# Fitting a minibinder to a charged HEAT repeat surface

How do you bind a surface where acids, arginines and exposed aromatic rings all sit side by side? Water already serves the charges well, so a binder has to repay every one it covers, while also finding company for the rings.

That is the problem posed by our target, a HEAT repeat domain-containing protein from Streptomyces. Its sequence, possibly a single domain, is: MTTAYERLLGTGFDGTPADDPYDVIWEGEDDPAHRDRVPGLTALLDDPAAACGERLLALIALVHWAEPAGYEAVVRAATTDPRAAFWYGWSTDRWFSQDDSYGHFCEAAVRSRELAEEKGTSRLRAATLRALVGLADREGFDSRLGDCLDAESVRDCLPGIRTAVERGLAGMRAGRRYHFDLETQLVGLAGAVTLVDEELAVELLRMLLDNAPSGRALRHAAGPVSRCQGPAGRALAAWLWDAGDDYVREVLGERQPADGDFRPDVKAG

We start from this 75-residue minibinder: LIDELDDALQDVPAIRDDDFTQKKYEKYSKIYNDFAKEYKDNIDDFTEEERDLIEELLGKIKKFLKSRKYVIRKR

Folding the sequences together gives this model.
């Protein structure tokens, strides 16, 4: 006899064993058969006697699959007490020893866009992403926040992004200590703004990078800054070229000096 | 080794899904494979604590690369 978890996330949609539950989760994004598993995953999520890891994976699957039960559970936790949630501390990034669940939820919610449109849950998806952005200066996302957000979501979350950057800056400048690398997380979040508003992104990045930025923060700024086309953004790129390491210069070089032999010819004079 | 893996973990998560090309996938897959081989070839040179940390870091890189391969394949 197989457990509910084994049937729901340990078995592919073709009936073959799946030793990585993410194979089921990611395949389900494109396979309508995932719908048959939703009631079971919802029951697993809601079962306090079930193993915590199984309940967490059920929640992650439900968010990937754009289900109201998944979105609502994340919003509830994020807007009340994110550290009181049953999953908190169970899945950790060993490198930093910090909970990484909210990053997994953010990535899942971003990837769920097409299913949310199909299922009519886009409003819940948007609410979920806004709630998660609201945690940006309080909980670590393990690099699954700014670098995951698509342009539509950045646009929708823009007020929350500004608020999180402003609060995080104020806290860091006041000497507050954080259990995760807040500086780098906010740089990634501000960098996502380049997708919709380069001038605002450059303004936020300049504020974040003004006070002796870490090498890691500089590395995370490189991609977003490399996309900048305006004068302020190009000035920031030039500064970053000098301030950063070889990784930063490689990333900037991939995008910034694209004008080699194939540039459209600009008539002399 | 541990410092080099830490650097790779910082680089790989910093790349947006939209910016993660097949070329970048191949680059980081080679880095992963080279580190995994170096680790296996020299496993006796590490303490138990170092082995645990290295294996955790390698697992995170592998999982990230698998996720990105899946995203690339869907394009």
């Amino acid at each position: 006899m197989t457990t509910a978890y084994e049937r729901l996330l340990g078995t592919g949609f073709d009936g073959t064993p799946a030793d990585d539950p993410y194979d089921v989760i990611w395949e389900g994004e494109d396979d309508p058969a995932h719908r048959d598993r939703v009631p079971g995953l919802t029951a697993l999520l809601d079962d306090p006697a079930a193993a915590c890891g199984e309940r967490l994976l059920a929640l992650i699957a439900l968010v990937h699959w754009a289900e109201p039960a998944g979105y609502e559970a994340v919003v509830r936790a994020a807007t009340t007490d994110p550290r009181a949630a049953f999953w908190y501390g169970w899945s950790t990034d060993r490198w930093f020893s910090q909970d990484d669940s909210y990053g997994h939820f953010c990535e899942a919610a971003v990837r769920s866009r097409e299913l949310a449109e199909e299922k009519g849950t886009s409003r819940l998806r948007a609410a979920t992403l806004r709630a998660l952005v609201g945690l940006a200066d309080r909980e670590g996302f393990d690099s699954r926040l700014g670098d995951c957000l698509d342009a539509e979501s950045v646009r929708d979350c823009l007020p929350g992004i500004r608020t999180a950057v402003e609060r995080g800056l104020a806290g860091m400048r006041a000497g507050r200590r954080y259990h995760f690398d807040l500086e780098t997380q906010l740089v990634g979040l501000a960098g996502a703004v380049t997708l919709v508003d380069e001038e605002l992104a450059v303004e936020l990045l300049r504020m974040l990078l003004d006070n002796a930025p870490s090498g890691r923060a500089l590395r995370h700024a490189a991609g977003p800054v490399s996309r900048c086309q305006g004068p302020a953004g190009r000035a920031l790129a030039a500064w970053l070229w000098d301030a950063g390491d070889d990784y930063v210069r490689e990333v900037l070089g991939e995008r910034q000096p694209a004008d080699g032999d194939f540039r459209p010819d600009v008539k002399a004079g | 080794l541990i410092d080099e893996l830490d650097d790779a973990l910082q680089d790989v998560p910093a790349i947006r899904d939209d910016d993660f090309t097949q070329k970048k996938y191949e680059k980081y897959s080679k880095i992963y494979n080279d580190f995994a081989k170096e680790y296996k070839d020299n496993i006796d040179d590490f303490t138990e604590e170092e082995r645990d940390l290295i294996e955790e870091l390698l697992g995170k890189i592998k999982k990230f690369l698998k996720s990105r391969k899946y995203v690339i394949r869907k394009r």

None of these binders has been made or assayed; structures and outcomes alike are computed. Each round compares a variant with the baseline, the best design so far, and edits always refer to the binder.

## 1. D6L/R16L

We begin with two leucines. D6, in the binder's first helix, hydrogen-bonds to the target's W95 and rests against it. R16, in a binder loop, hydrogen-bonds to the target backbone at G146 and L149 and lies against D147 and L195.

With D6L/R16L in place, the binder is predicted to underperform the baseline. It has no reliable bound position to inspect. Losing those hydrogen bonds is a plausible cause, but we can't divide the blame between the edits.

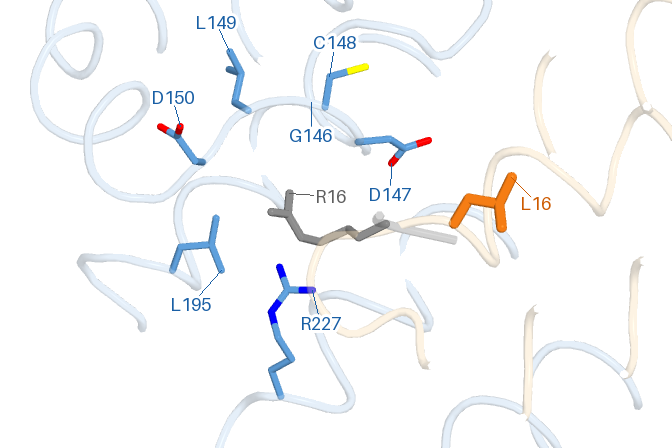
R16L near target G146, D147, L149 and L195, with the old side chain gray, the new one orange and target residues blue. These views use one predicted model apiece and draw its polar contacts as dashes; a bond that most other predictions lack is treated as absent in the text.

## 2. R16D/V71W

Now the same backbone-binding arginine becomes aspartate, while V71 in the third helix, which grazes the target's R111, becomes tryptophan.

R16D/V71W yields a binder expected to grip far less firmly than the baseline. Its placement is uncertain. An acid near the target's D147 may be repelled, though the bulky tryptophan could also contribute.

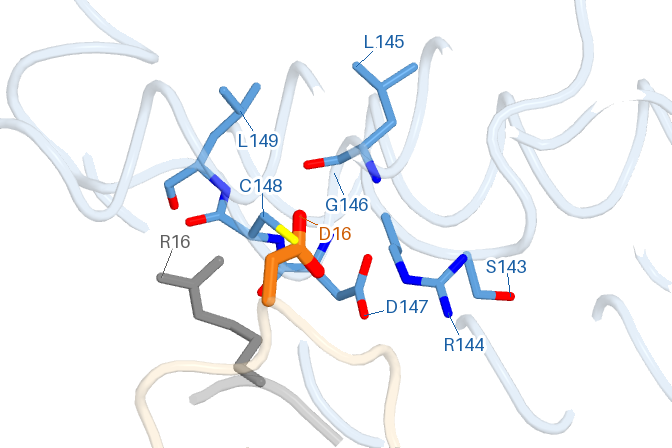
R16D, with the variant laid onto the earlier design's pose, beside target residues S143 through L149.

## 3. R16E

Here R16 changes alone, to glutamate. Besides its backbone contacts, the arginine has both the target's negative D147 and its positive R227 nearby.

I'd call R16E a heavy loser for predicted binding. No trustworthy complex emerges, but this time the effect belongs to one position. I infer that hydrogen-bond donation matters: arginine can donate to backbone carbonyls, whereas leucine, aspartate and glutamate side chains cannot. R16 stays.

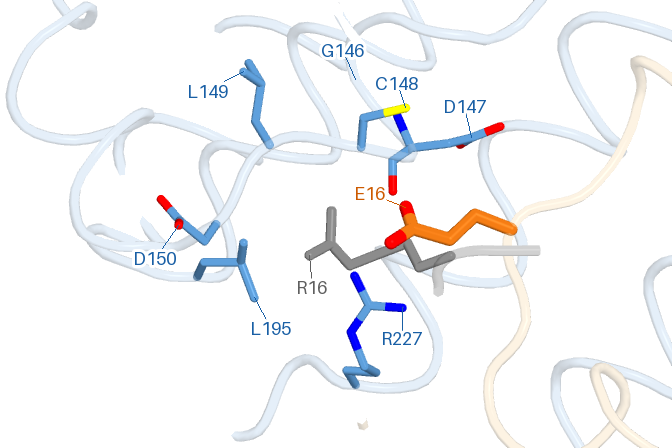
R16E among target G146, D147, L149, L195 and R227.

## 4. D7S

In the first helix, D7 makes a salt bridge and a backbone hydrogen bond with the target's R219. Serine removes its charge.

Here's what D7S does: it leaves predicted affinity about unchanged. The serine has no lasting partner, but binder L9 now meets target W95, and binder K60 meets target R94. Those contacts may compensate, or the salt bridge may be worth little. We keep D7.

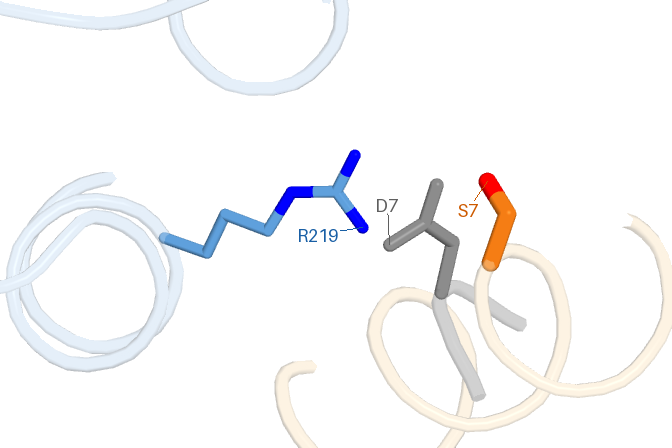
D7S beside target R219.

## 5. D52E

D52, in the third helix, has no persistent contact with the target. Glutamate lengthens it by one carbon.

The computed verdict on D52E is a binder likely on par with the baseline. Glutamate finds no partner either, which probably explains the tie, although binder S67 gains a hydrogen bond to target E107. The baseline stands.

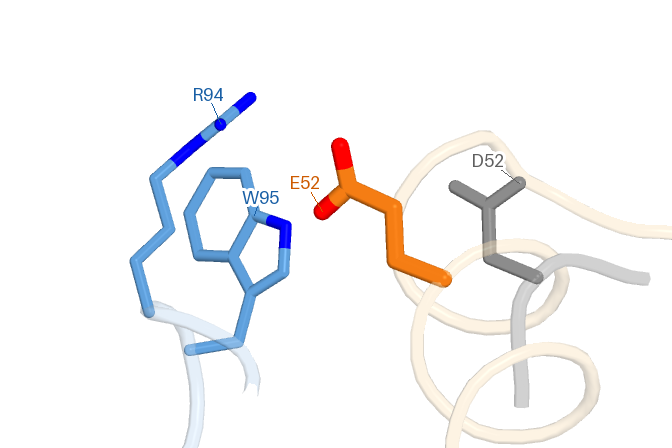
D52E with target R94 and W95.

## 6. Y28M

In the second helix, Y28 only brushes the target's Y247. Methionine replaces its ring with a flexible chain.

According to the structural model, Y28M decreases binding, so we keep the tyrosine. The variant has no dependable placement, and such a faint contact hardly explains the loss. Perhaps the ring supports the binder's own fold.

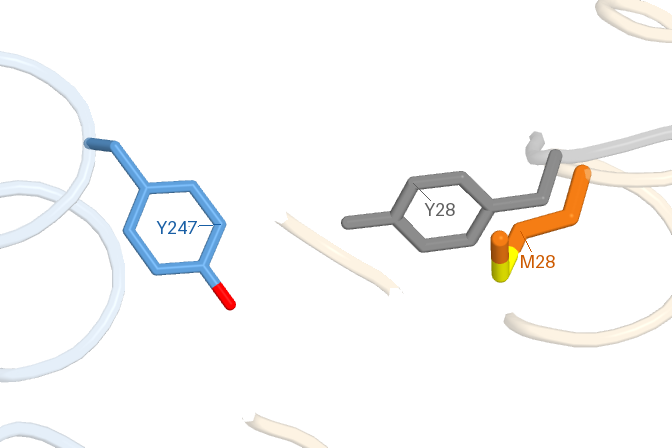
Y28M near target Y247.

## 7. K74N

Near the end of the third helix, K74 forms salt bridges with the target's E29 and D30. Asparagine is shorter and neutral.

With K74N in place, predicted binding falls far below the baseline, and no convincing bound arrangement remains. The lysine, which we retain, probably fastens this end of the helix to the acidic pair.

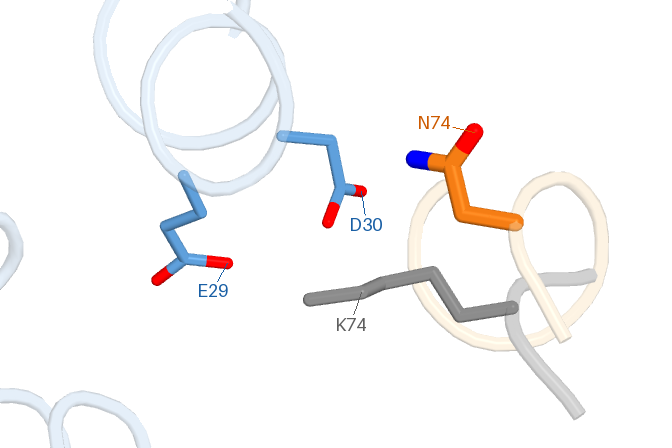
K74N beside target E29 and D30.

## 8. E56N

Asparagine now replaces E56, a third-helix residue in glancing contact with the target's T92.

E56N yields a binder expected to hold about as firmly as the baseline. The asparagine makes no steady contact. Elsewhere, binder K60 and S67 pick up target R94 and E107 respectively, while binder D19 loses its salt bridge to target R255. The glutamate seems to contribute little here, and the edit isn't adopted.

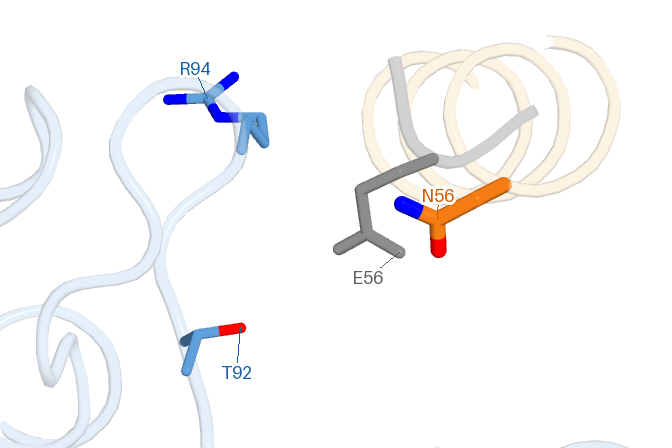
E56N with target T92 and R94.

## 9. Q10M

Q10, in the first helix, skims the target's R216, R219 and H220. Methionine is similar in size but less polar.

I'd call Q10M neutral for predicted binding. Methionine does settle against both arginines, but apparently that packing brings little net benefit. Q10 remains.

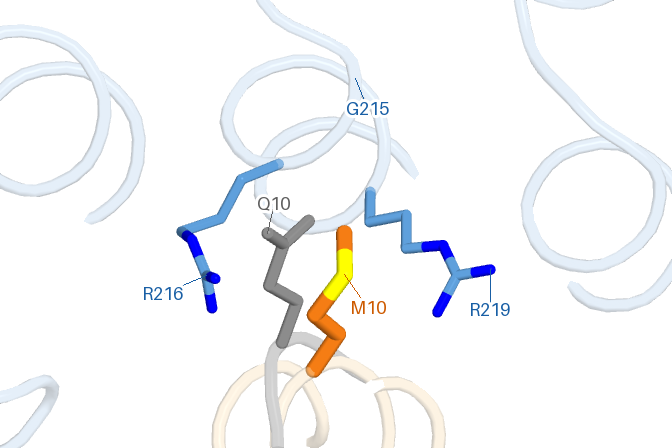
Q10M beside target G215, R216 and R219.

## 10. K63H

In the third helix, K63 lies against the target's Y22. Histidine swaps its long, charged chain for a compact ring.

Here's what K63H does: it raises predicted affinity, giving us a new baseline. Histidine contacts both Y22 and W26 on the target, suggesting that a flat ring suits this aromatic patch. Other shifts may contribute: binder K60 gains a salt bridge to target D142, and binder E56 and S67 gain hydrogen bonds, although binder R16 leaves target L195.

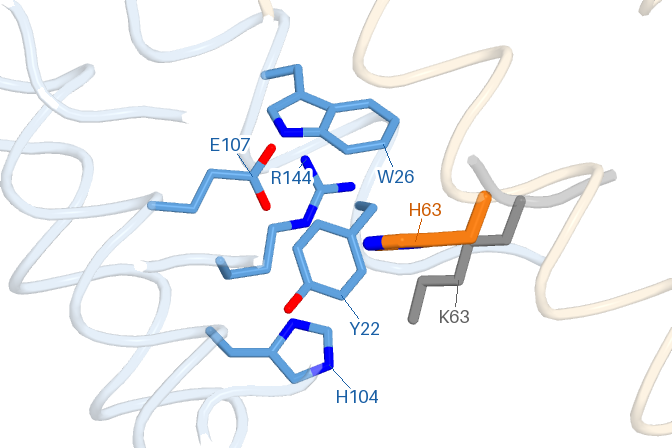
K63H among target Y22, W26, H104, E107 and R144.

## 11. D11Q

Back in the first helix, D11 pairs with the target's R219 and leans on its Y247. Glutamine is longer and uncharged.

For D11Q, the calculation reports a binder likely tighter than the baseline, and we carry it forward. Q11 stays against Y247 and adds a backbone hydrogen bond with it, while binder D7 takes up a salt bridge to R219. The gain may come from adding a bond without leaving that arginine unpaired.

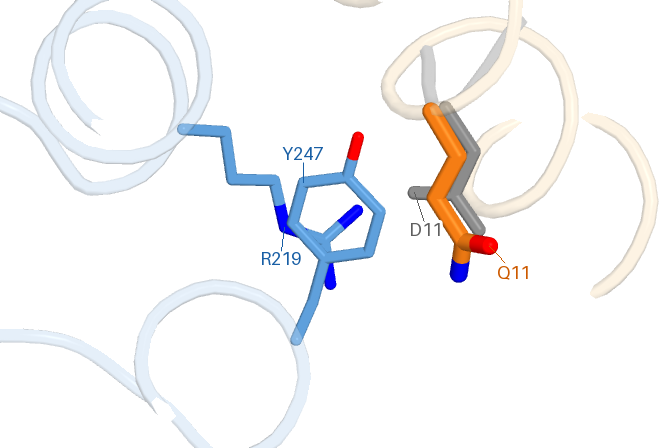
D11Q with target R219 and Y247.

## 12. H63I

In the current baseline, H63 touches the target's Y22 and W26 and hydrogen-bonds to its R144. Isoleucine offers a branched hydrocarbon instead.

In the model, H63I decreases binding. Isoleucine loses both rings and scarcely reaches R144. Hydrophobicity alone appears insufficient; histidine's flat shape, its polarity, or both probably matter. We keep H63.

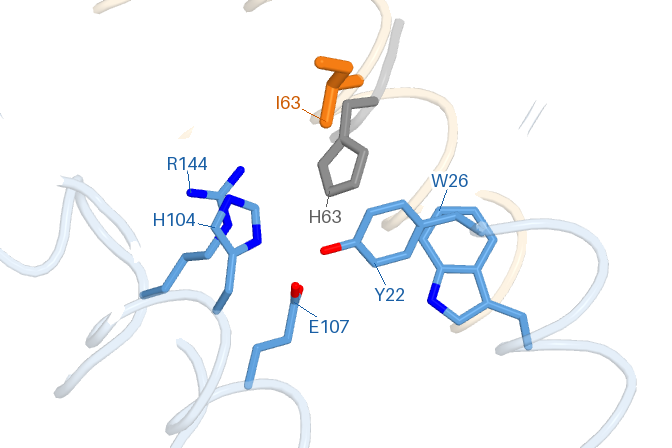
H63I among target Y22, W26 and R144.

## 13. D17V

In the binder's loop, D17 shares a backbone-to-backbone hydrogen bond with the target's D147, touches its C148, and sits near its acidic E107. Valine is small and nonpolar.

With D17V in place, the binder is predicted to outperform the baseline, and so replaces it. Valine preserves the backbone bond and the C148 contact. The likely benefit is relief from repulsion between two acids.

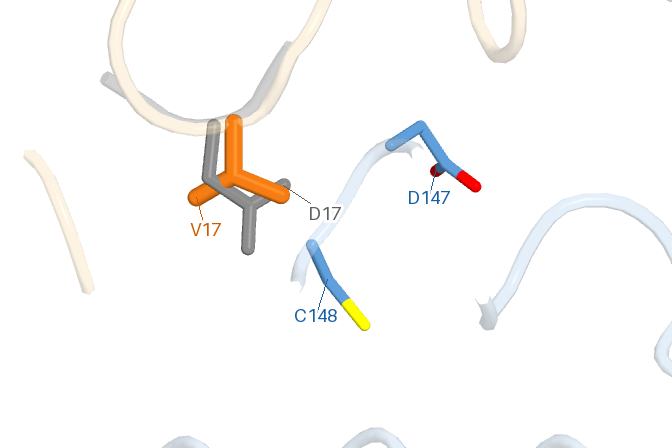
D17V beside target D147 and C148.

## 14. P13N/E56F

P13, in the first helix, rests on the target's S143. E56 by now lies against the target's R94 and hydrogen-bonds to its backbone, close to the acidic D93.

P13N/E56F yields a binder expected to grip more firmly, and both edits join the baseline. N13 keeps the S143 contact, while F56 lies against target D93 and F96. Binder R68 gains a salt bridge to target E107, though binder D7 and F64 give up some contact. Trading a repelled acid for aromatic packing is an attractive explanation, but neither edit is tested alone.

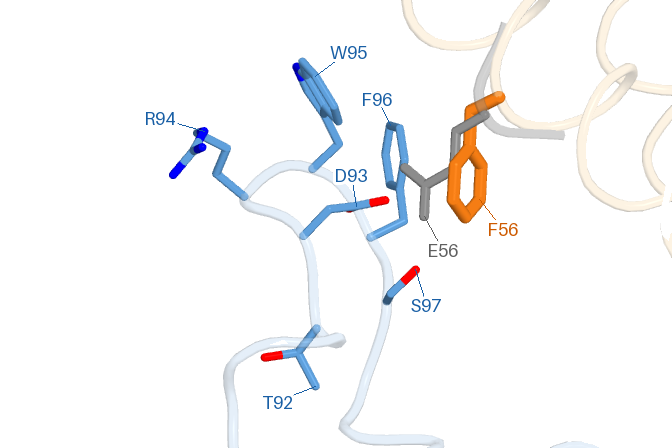
E56F beside target D93, R94, W95 and F96.

## 15. N13H/K66N

Histidine now replaces N13 next to the target's S143. Meanwhile, asparagine replaces third-helix K66, which bridges to the target's D20 and D23 and lies on its W26.

I'd call N13H/K66N a draw for predicted binding. H13 adds a hydrogen bond to S143, while N66 keeps W26 but loses the salt bridges. A gain may cancel a loss, or both may be minor. Neither edit is kept.

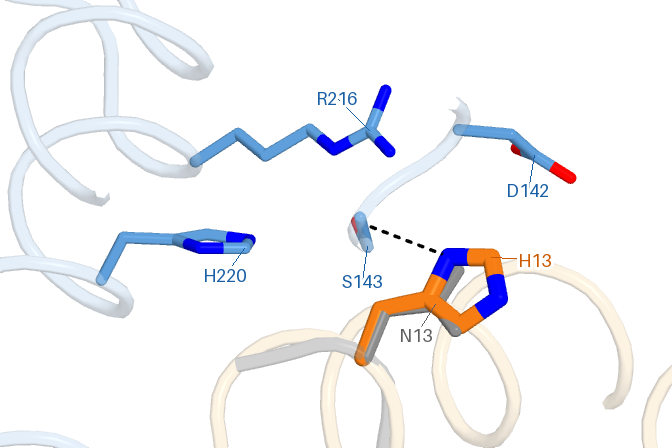
N13H among target D142, S143, R216 and H220.

## 16. D52E

We revisit D52E against the updated baseline, where the aspartate still lacks a steady partner on the target.

Here's what D52E does this time: it again keeps predicted affinity about level. Glutamate also stays unengaged, consistent with a position outside the working interface. We retain D52.

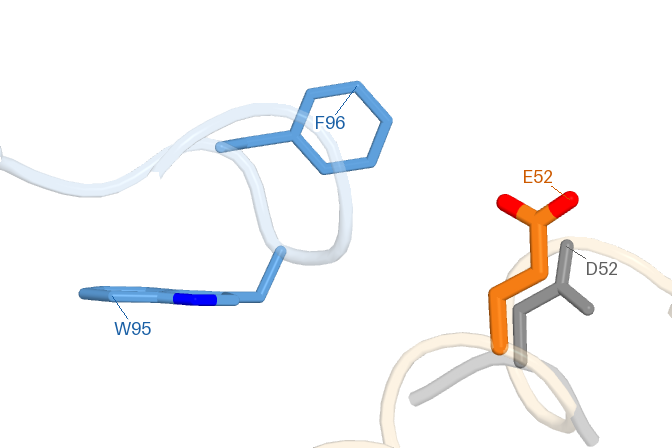
D52E with target W95 and F96.

## What this target wants

The best design of the series carries D11Q/P13N/D17V/E56F/K63H. It is predicted to bind far better than the start, with a confidently modelled interface.

Its sequence is: LIDELDDALQQVNAIRVDDFTQKKYEKYSKIYNDFAKEYKDNIDDFTEEERDLIEFLLGKIKHFLKSRKYVIRKR

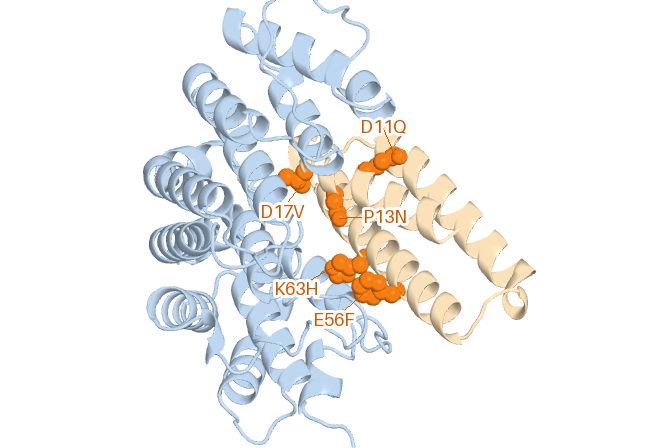
The whole final complex, with the target pale blue, the binder pale orange, and side chains that differ from the start as orange spheres.

So what should you take home? The predictions favor two positive anchors on the binder: R16, donating hydrogen bonds to the target backbone at G146 and L149, and K74, pairing with the target's E29 and D30. They also favor histidine at binder position 63 against the target's Y22 and W26, with binder K66, S67 and Y70 gathered around that same tryptophan.

Around those anchors, they prefer glutamine at binder position 11 beside target Y247, and an uncharged valine at 17 against target C148. Phenylalanine at 56, against target D93 and F96, is favored together with asparagine at 13. Binder positions 7, 10 and 52 tolerate the substitutions tried.

The predictions argue against putting an acid at binder position 16, keeping one at 17, swapping the lysine at 74 for a short neutral side chain, or trading the rings at 28 and 63 for nonaromatic hydrophobic chains. On this surface, they favor keeping charge where it anchors the binder and removing it where it mainly meets repulsion.